Nanobody design against a MalT-like TPR region domain-containing protein

The target is a MalT-like TPR region domain-containing protein from a Pirellulaceae bacterium.

Target sequence: MADAPFDLLRAQRWFAVECNNAAWELLEKPNRTADETERMLHSAHASVHHWLAVGNELNRLRGMVLLANVYAGEGLSEGAVRYAELALALSEAAGEAQSPFDRATTLAAASRAYSLSGERENAQRFRALARQSAEKLEADDRPVFDQLCPSV

Starting nanobody, numbered sequentially along the chain: QVQLQESGGGLVQAGGSLRLSCATSTHTISLYNMAWFRQAPGKEREFVAVLDGETGVADYANSVKNRFTISRDNAKNTVYLQMNSLKPEDTAVYYCAAKKNDYFLTRPELYVNWGQGTQVTVSS

Backbone model:
């Protein structure tokens, strides 16, 4: 393996964070162009790629939540379900190591993915679980959760 | 809830420099993502810079990139904004904000912890 001309671990963490932020920012943009959609999807996957190399299990969980949300935001139901189910598996494995916010946003991503795929009963079930988990959220987390799991 | 207090604002000539400080009430500033926003008269509050608490990664609005630097002193639980090459369009009230989650770090409406703001005026 060739030596990098910089601190490789620090650079990978830097790109993981930068690509995550870019993807969320693009996801918020109304009426994304085709180029913006491609950049959003590439940024989300790039973020996860770097977390797979240098991140912990919670970084991976949050990466799967990001992917579920960007695919859902583009109406790509198969991708949204794929990554929501990966997030659910990581969240189940994490147990008490995850925060109430990690759990609530994972459940919200699953609800959104199942709604998009037409799985109405699963969408409703995961929405109820997300809102129940959200009862334990800190004040900082509540506006973000409401953004990701809006009231009907 | 963390308390935030900005200082260091003032009047400066175009091309000049200024350093803003944001003192925090926390004993563990690295638990927070720390951000600067600014608001010019008649405009909405806009993102300037953010520092990720865990990793120390900084991100900037395009309009200030390469001119502004966000940093922190963990021992003093204080975040700074070094502003170089100031322009009249940098004139605004600058606000410090903080939150623990990593989501939507550039959206001011998704922060609940704010300072009172400090005025920066850049004259031509």
């Amino acid at each position: 393996m060739a030596d990098a001309p910089f601190d490789l671990l620090r650079a990978q963490r830097w790109f993981a964070v930068e690509c995550n932020n870019a993807a969320w920012e693009l996801l918020e943009k109304p009426n994304r162009t085709a180029d913006e959609t491609e950049r959003m999807l590439h940024s989300a996957h790039a973020s996860v790629h770097h977390w797979l190399a240098v991140g912990n299990e919670l970084n991976r969980l949050r990466g799967m939540v990001l992917l579920a949300n960007v695919y859902a935001g583009e109406g790509l139901s198969e991708g949204a379900v794929r990554y929501a189910e990966l997030a659910l598996a990581l969240s189940e494995a994490a147990g008490e190591a995850q925060s109430p916010f990690d759990r609530a946003t994972t459940l919200a991503a699953a609800s959104r993915a199942y709604s998009l795929s037409g799985e109405r009963e699963n969408a409703q079930r995961f929405r109820a679980l997300a809102r129940q988990s959200a009862e334990k959220l800190e004040a900082d987390d509540r506006p973000v959760f409401d953004q990701l799991c809006p009231s009907v | 809830q963390v308390q935030l207090q900005e200082s260091g604002g003032g009047l400066v000539q175009a091309g000049g420099s200024l350093r803003l400080s944001c003192a925090t009430s926390t004993h563990t500033i690295s638990l927070y993502n720390m951000a600067w926003f600014r608001q010019a008269p008649g405009k909405e509050r806009e993102f300037v810079a953010v520092l990720d608490g865990e990793t120390g990664v900084a991100d900037y609005a395009n309009s200030v990139k390469n001119r502004f630097t966000i940093s922190r002193d963990n021992a003093k639980n204080t975040v700074y904004l070094q502003m170089n090459s100031l322009k009249p369009e940098d004139t605004a009230v600058y606000y410090c904000a903080a939150k623990k989650n990593d989501y939507f770090l550039t959206r001011p409406e998704l922060y609940v912890n704010w300072g009172q703001g400090t005025q920066v005026t850049v004259s031509s």

All structures and changes in binding described here come from computation, not measurement.

1. T28S/T55A/L110Y is predicted to improve binding. In CDR3, L110 rests only on target P143, whereas tyrosine also reaches E28, V144 and Q147, hydrogen bonding to E28 and Q147. Binder L105 and T106 gain hydrogen bonds to target E25, although binder K100 loses its salt bridge to target E138. CDR2 position 55 stays against target V17, and CDR1 position 28 makes no lasting contact, so the tyrosine is the likeliest contributor. This variant becomes the reference.

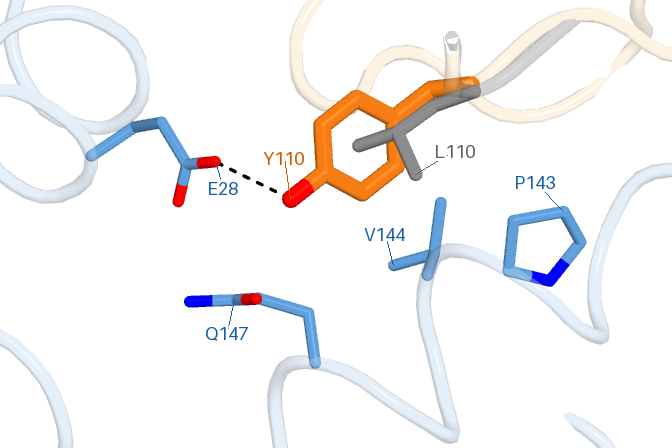
L110Y beside target E28, P143, V144 and Q147, with the old side chain gray, the new one orange and target residues blue. The close-ups each come from a single predicted structure, whose polar contacts are dashed; only those that persist from model to model count as bonds in the text.

2. Y103F/T106I is a poorer predicted binder than the reference. In CDR3, phenylalanine keeps the tyrosine's contacts with target W24, F101, V144 and L148. Isoleucine still touches target E25 but has no hydroxyl, and the side-chain and backbone hydrogen bonds from position 106 disappear, which may explain the decline.

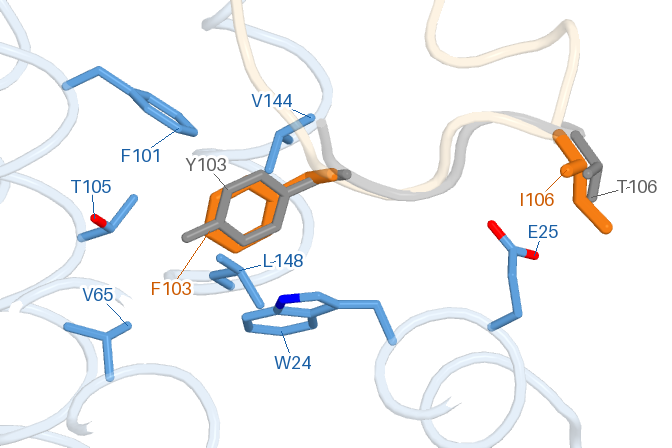
Y103F/T106I with target W24, E25, F101, V144 and L148.

3. With A55S/T106K, predicted affinity falls sharply. Serine only grazes target V17. Lysine forms a salt bridge with target E25, but the hydrogen bonds from binder positions 105 and 106 to that glutamate are lost. The new charge pair apparently cannot offset the combined losses.

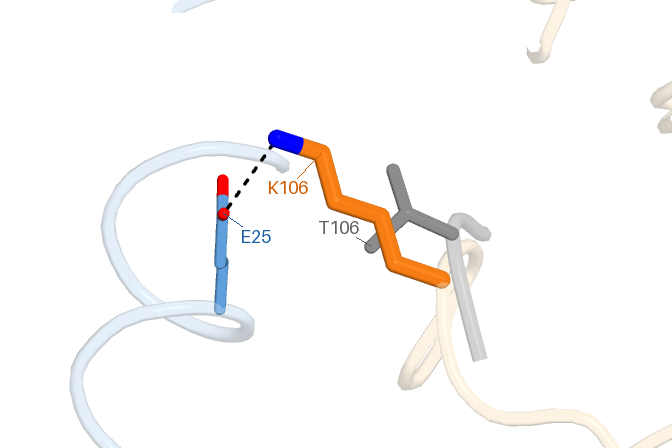
T106K next to target E25.

4. Y103F/N113I is predicted to impair binding severely. F103 again keeps the tyrosine's neighbors, while CDR3 position 113 gives up a marginal contact with target D140. Binder T106 also loses its backbone hydrogen bond to target E25. These modest changes do not readily explain so large a drop.

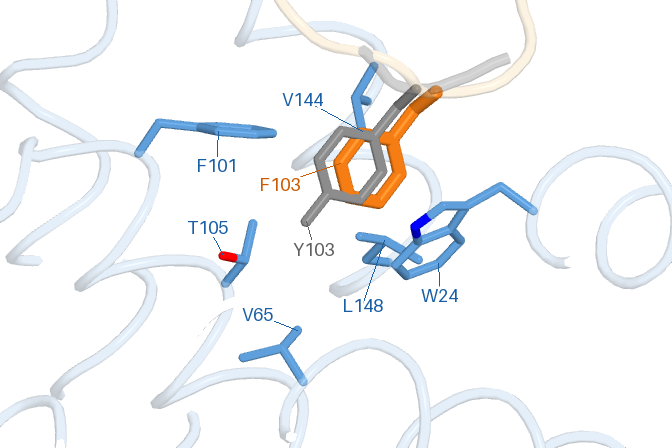
Y103F among target W24, F101, V144 and L148.

5. Predicted binding is greatly reduced by Y110R/V112R. In the reference, Y110 lies against target E28, P143, V144 and Q147, and its CDR3 neighbor V112 against target A139 and D140. The variant cannot be placed reliably, so its contacts are unknown. Despite the acidic residues nearby, flexible arginines may be poor replacements for this packing.

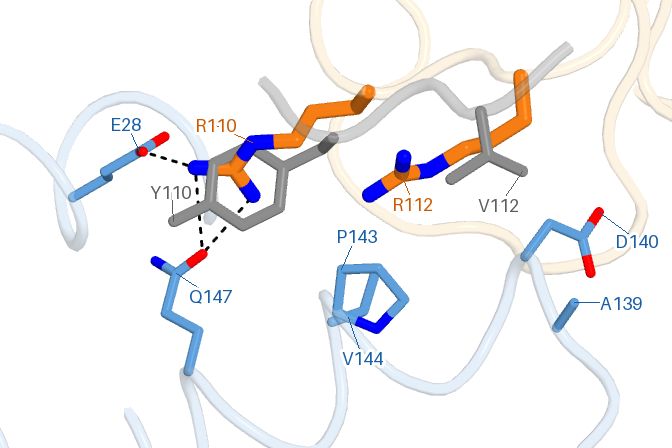
Y110R/V112R with target E28, A139, D140, P143, V144 and Q147.

6. N101M/Y103Q/L105R is a far poorer predicted binder, with no dependable bound structure. Methionine lacks the amide with which binder N101 hydrogen bonds to target D141 and the D140 backbone. Glutamine removes the ring lying against target W24 and F101, and arginine adds charge where binder L105 offers a backbone hydrogen bond to target E25. Any of these CDR3 changes could be responsible.

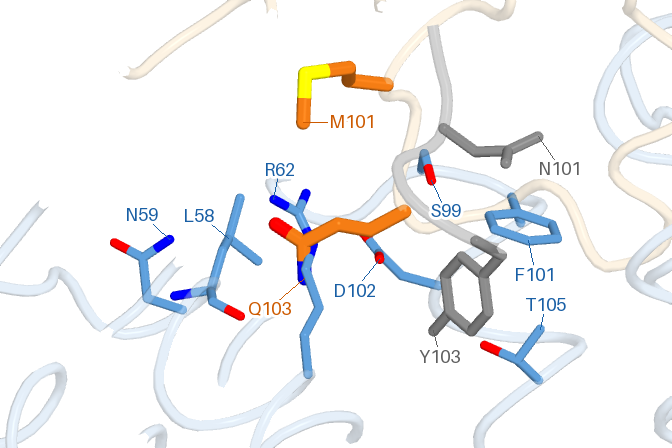
Y103Q/N101M, laid onto the reference pose, near target N59, R62, F101 and T105.

7. F104L/Y110G is predicted to diminish binding markedly. In CDR3, F104 spans target W24, E28, V144 and Q147, of which leucine retains only E28. Glycine gives up the tyrosine's packing and hydrogen bonds, merely brushing target D140 and V144. Removing these rings probably hollows out the interface, and CDR2 contacts with target R13 and V17 are lost too.

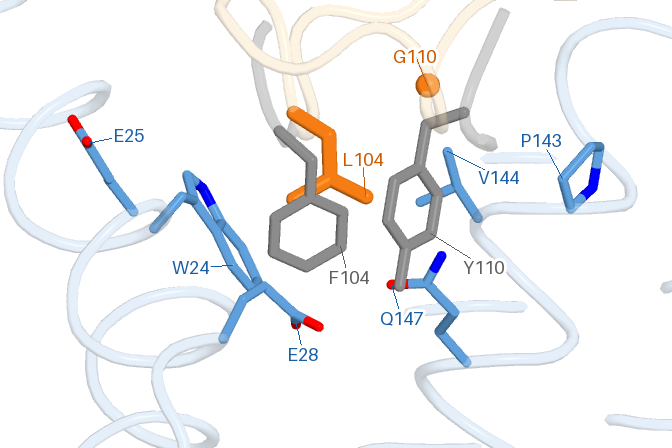
F104L/Y110G with target W24, E28, P143, V144 and Q147.

8. For V57F/V112Y, predicted affinity falls steeply. In CDR2, phenylalanine adds target R10 and R13 to the valine's contacts with W14 and V17, while Y112 stays on target A139 and D140. However, binder D52 and A55 leave target V17, and binder Y103 leaves target L148. The larger rings may make their contacts by displacing others.

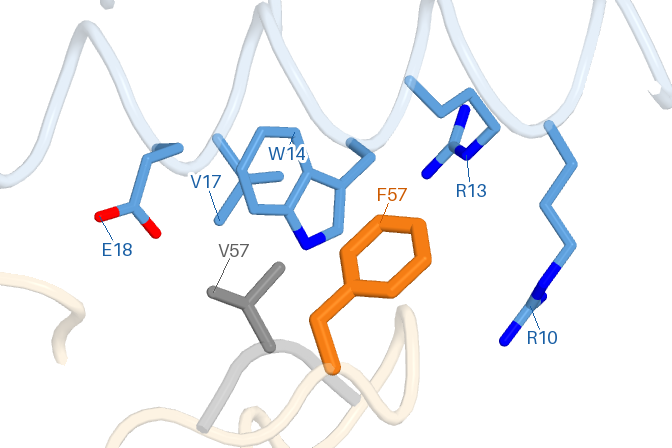
V57F near target R10, R13, W14 and V17.

9. L105K/V112W is predicted to impair binding heavily. The original residues supply a backbone hydrogen bond to target E25 and packing against target A139 and D140, respectively, but the variant's position is too uncertain to show what replaces them. Tryptophan may be too bulky, since every larger residue tried at 112 accompanies a steep loss, though never as a lone substitution.

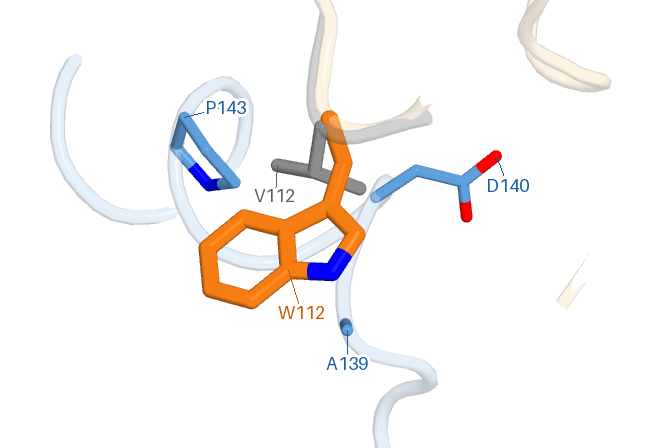
V112W beside target A139, D140 and P143.

10. With A55I/E109S, predicted affinity rises. Alanine touches only target V17, while the larger, branched isoleucine also reaches R13 and W14. In CDR3, serine removes a negative charge close to target E28 and only skims P143. Fuller packing and relief of repulsion are both plausible causes, and both substitutions enter the reference.

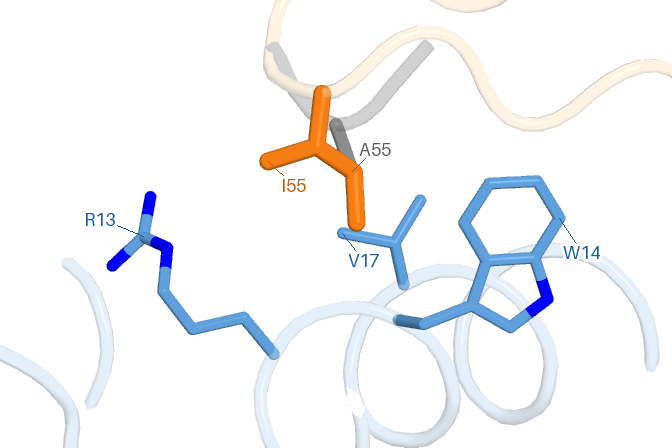
A55I with target R13, W14 and V17.

11. I55F/L105F is a much poorer predicted binder than this new reference. I55 fits against target R13, W14 and V17, and binder L105 now lightly touches target N21. No trustworthy arrangement emerges for the variant, so crowding by either rigid ring is only a possible explanation.

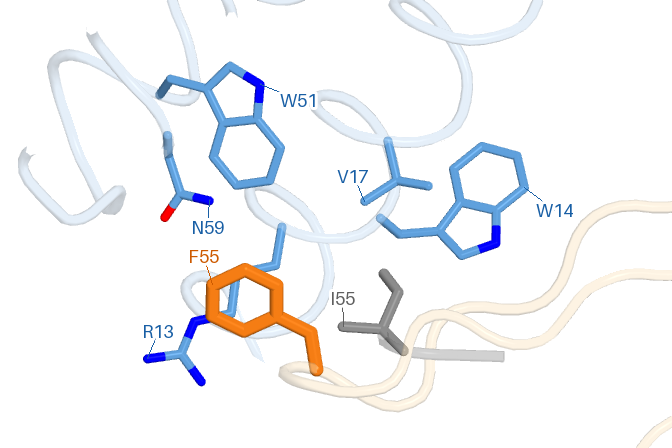
I55F near target R13, W14, V17 and W51.

12. After Y103R/L105I, predicted binding is drastically reduced, and the complex cannot be modelled with confidence. Isoleucine is a conservative change at a position with little contact. Arginine is the stronger suspect, as it replaces a ring surrounded by hydrophobic target W24, F101, V144 and L148 with a charge that would be costly to bury.

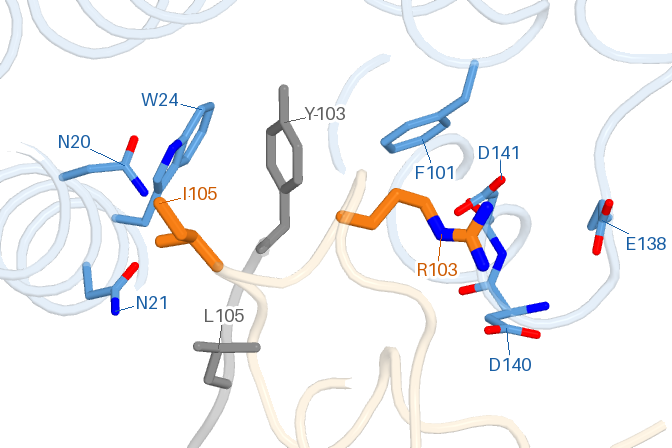
Y103R/L105I, laid onto the reference pose, with target N21, W24, F101 and D141.

13. I55S/V57I/T106S is predicted to diminish binding. S55 loses target R13 and W14 and scarcely reaches V17, while I57 keeps target W14 and V17 but loses E18. S106 retains a hydroxyl yet no longer hydrogen bonds to target E25. The small serines probably loosen the fit, and binder D59 also comes near the like charge of target E18.

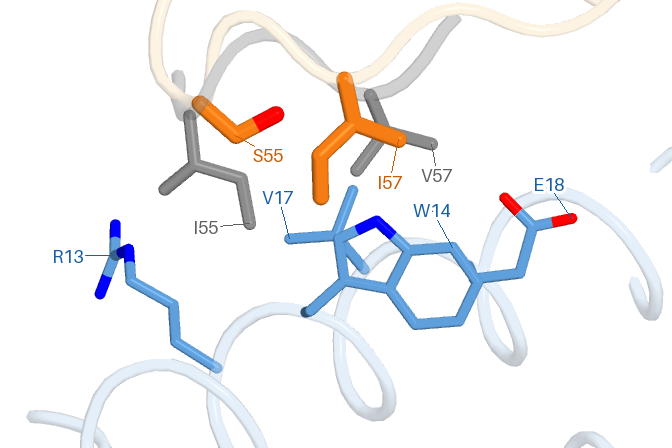
V57I/I55S beside target R13, W14, V17 and E18.

14. Predicted affinity falls substantially with T106R/Y110N. Arginine lies against target E25 and hydrogen bonds to it through the backbone, without forming a salt bridge. Asparagine keeps target V144 and a hydrogen bond to Q147 but loses E28 and P143. This suggests that a small polar group cannot stand in for the tyrosine's broad ring.

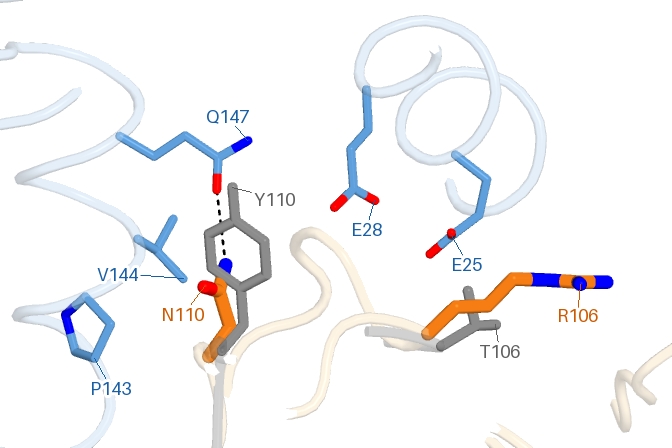
Y110N/T106R with target E25, E28, P143, V144 and Q147.

15. Y103H/S109L makes a far poorer predicted binder, whose placement on the target is unresolved. Histidine is smaller and more polar than tyrosine and may suit the hydrophobic patch around target W24 and F101 badly. Leucine adds bulk where serine hardly meets target P143, and the effects cannot be separated.

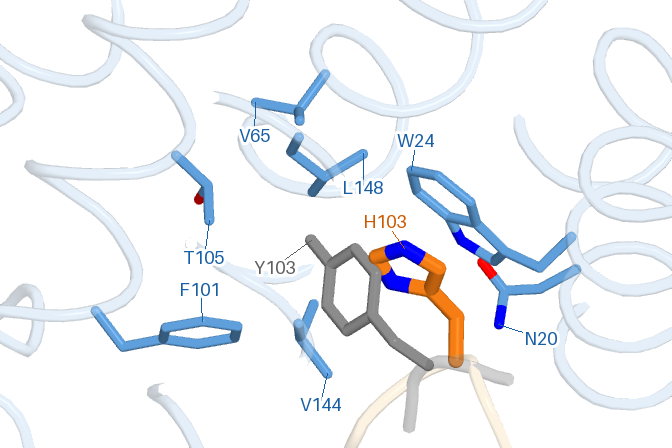
Y103H, laid onto the reference pose, among target W24, F101, V144 and L148.

16. Y103F/T106R is predicted to boost binding. F103 keeps the tyrosine's contacts and adds target R62, V65 and T105, as though it settles deeper without the hydroxyl. R106 trades threonine's hydrogen bond for salt bridges to target E18 and E25, and lies along N21 and A22. Binder E54 gains a salt bridge to target R62, while binder Y110 loses its hydrogen bond to target E28. Each substitution also appears in poorer variants without these new contacts, so the benefit seems to depend on the pairing or the surrounding sequence. Both are carried into the reference.

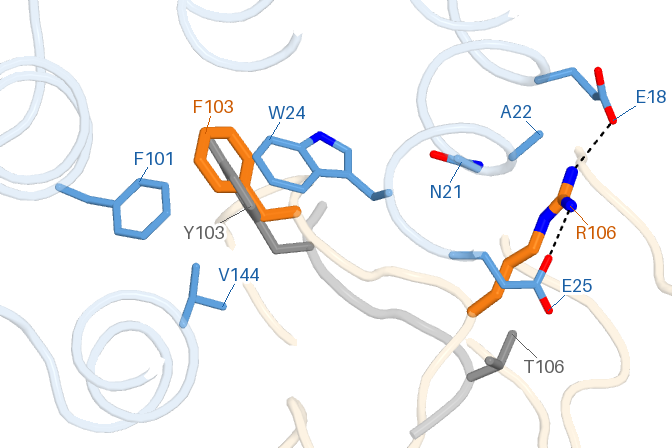
Y103F/T106R with target E18, N21, A22, W24, E25, F101 and V144.

17. With F104A/Y110F, predicted binding is strongly reduced. Alanine keeps target W24 but loses E28, V144 and L148. F110 preserves most of the tyrosine's packing, missing only target P143. Loss of the ring at 104 is therefore the likelier cause, though the hydroxyl at 110 may also matter.

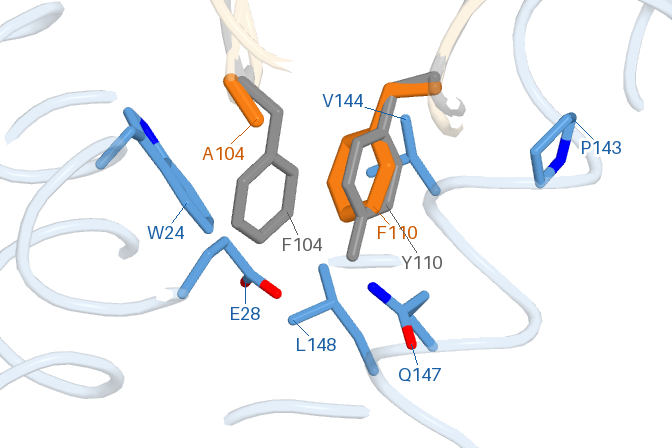
Y110F/F104A with target W24, E28, P143, V144, Q147 and L148.

The best design is that of trial 16. It carries T28S/T55I/Y103F/T106R/E109S/L110Y and is a far better predicted binder than the starting nanobody, with a confidently modelled interface.

Final sequence: QVQLQESGGGLVQAGGSLRLSCATSTHSISLYNMAWFRQAPGKEREFVAVLDGEIGVADYANSVKNRFTISRDNAKNTVYLQMNSLKPEDTAVYYCAAKKNDFFLRRPSYYVNWGQGTQVTVSS

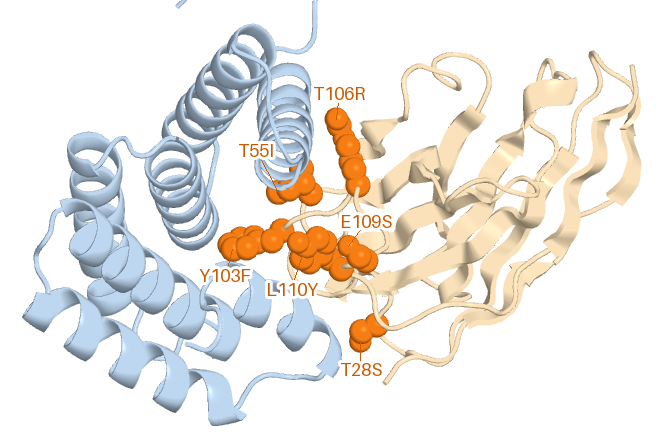
The whole final complex, with the target pale blue, the binder pale orange and side chains that differ from the start as orange spheres.

The predictions favor an interface carried by aromatic CDR3 residues: F103 against the hydrophobic patch around target W24, V65 and F101, F104 across target W24, V144 and L148, and Y110 over target P143 and Q147. Polar binder residues meet the surrounding acids, with K100 at target E138, N101 at D140 and D141, and R107 at E28. At binder position 106, they favor a threonine hydrogen bonding to target E25 or, alongside F103, an arginine bridging target E18 and E25. In CDR2, they favor branched aliphatic side chains, I55 and V57, around target V17.

They disfavor losing the rings at binder positions 104 and 110, strongly polar or charged residues at 103, serine at 55, aromatic bulk at 55 or 57, large residues at 112, and possibly an acid at 109 near target E28. Because every trial combines substitutions, these preferences remain inferences about each position.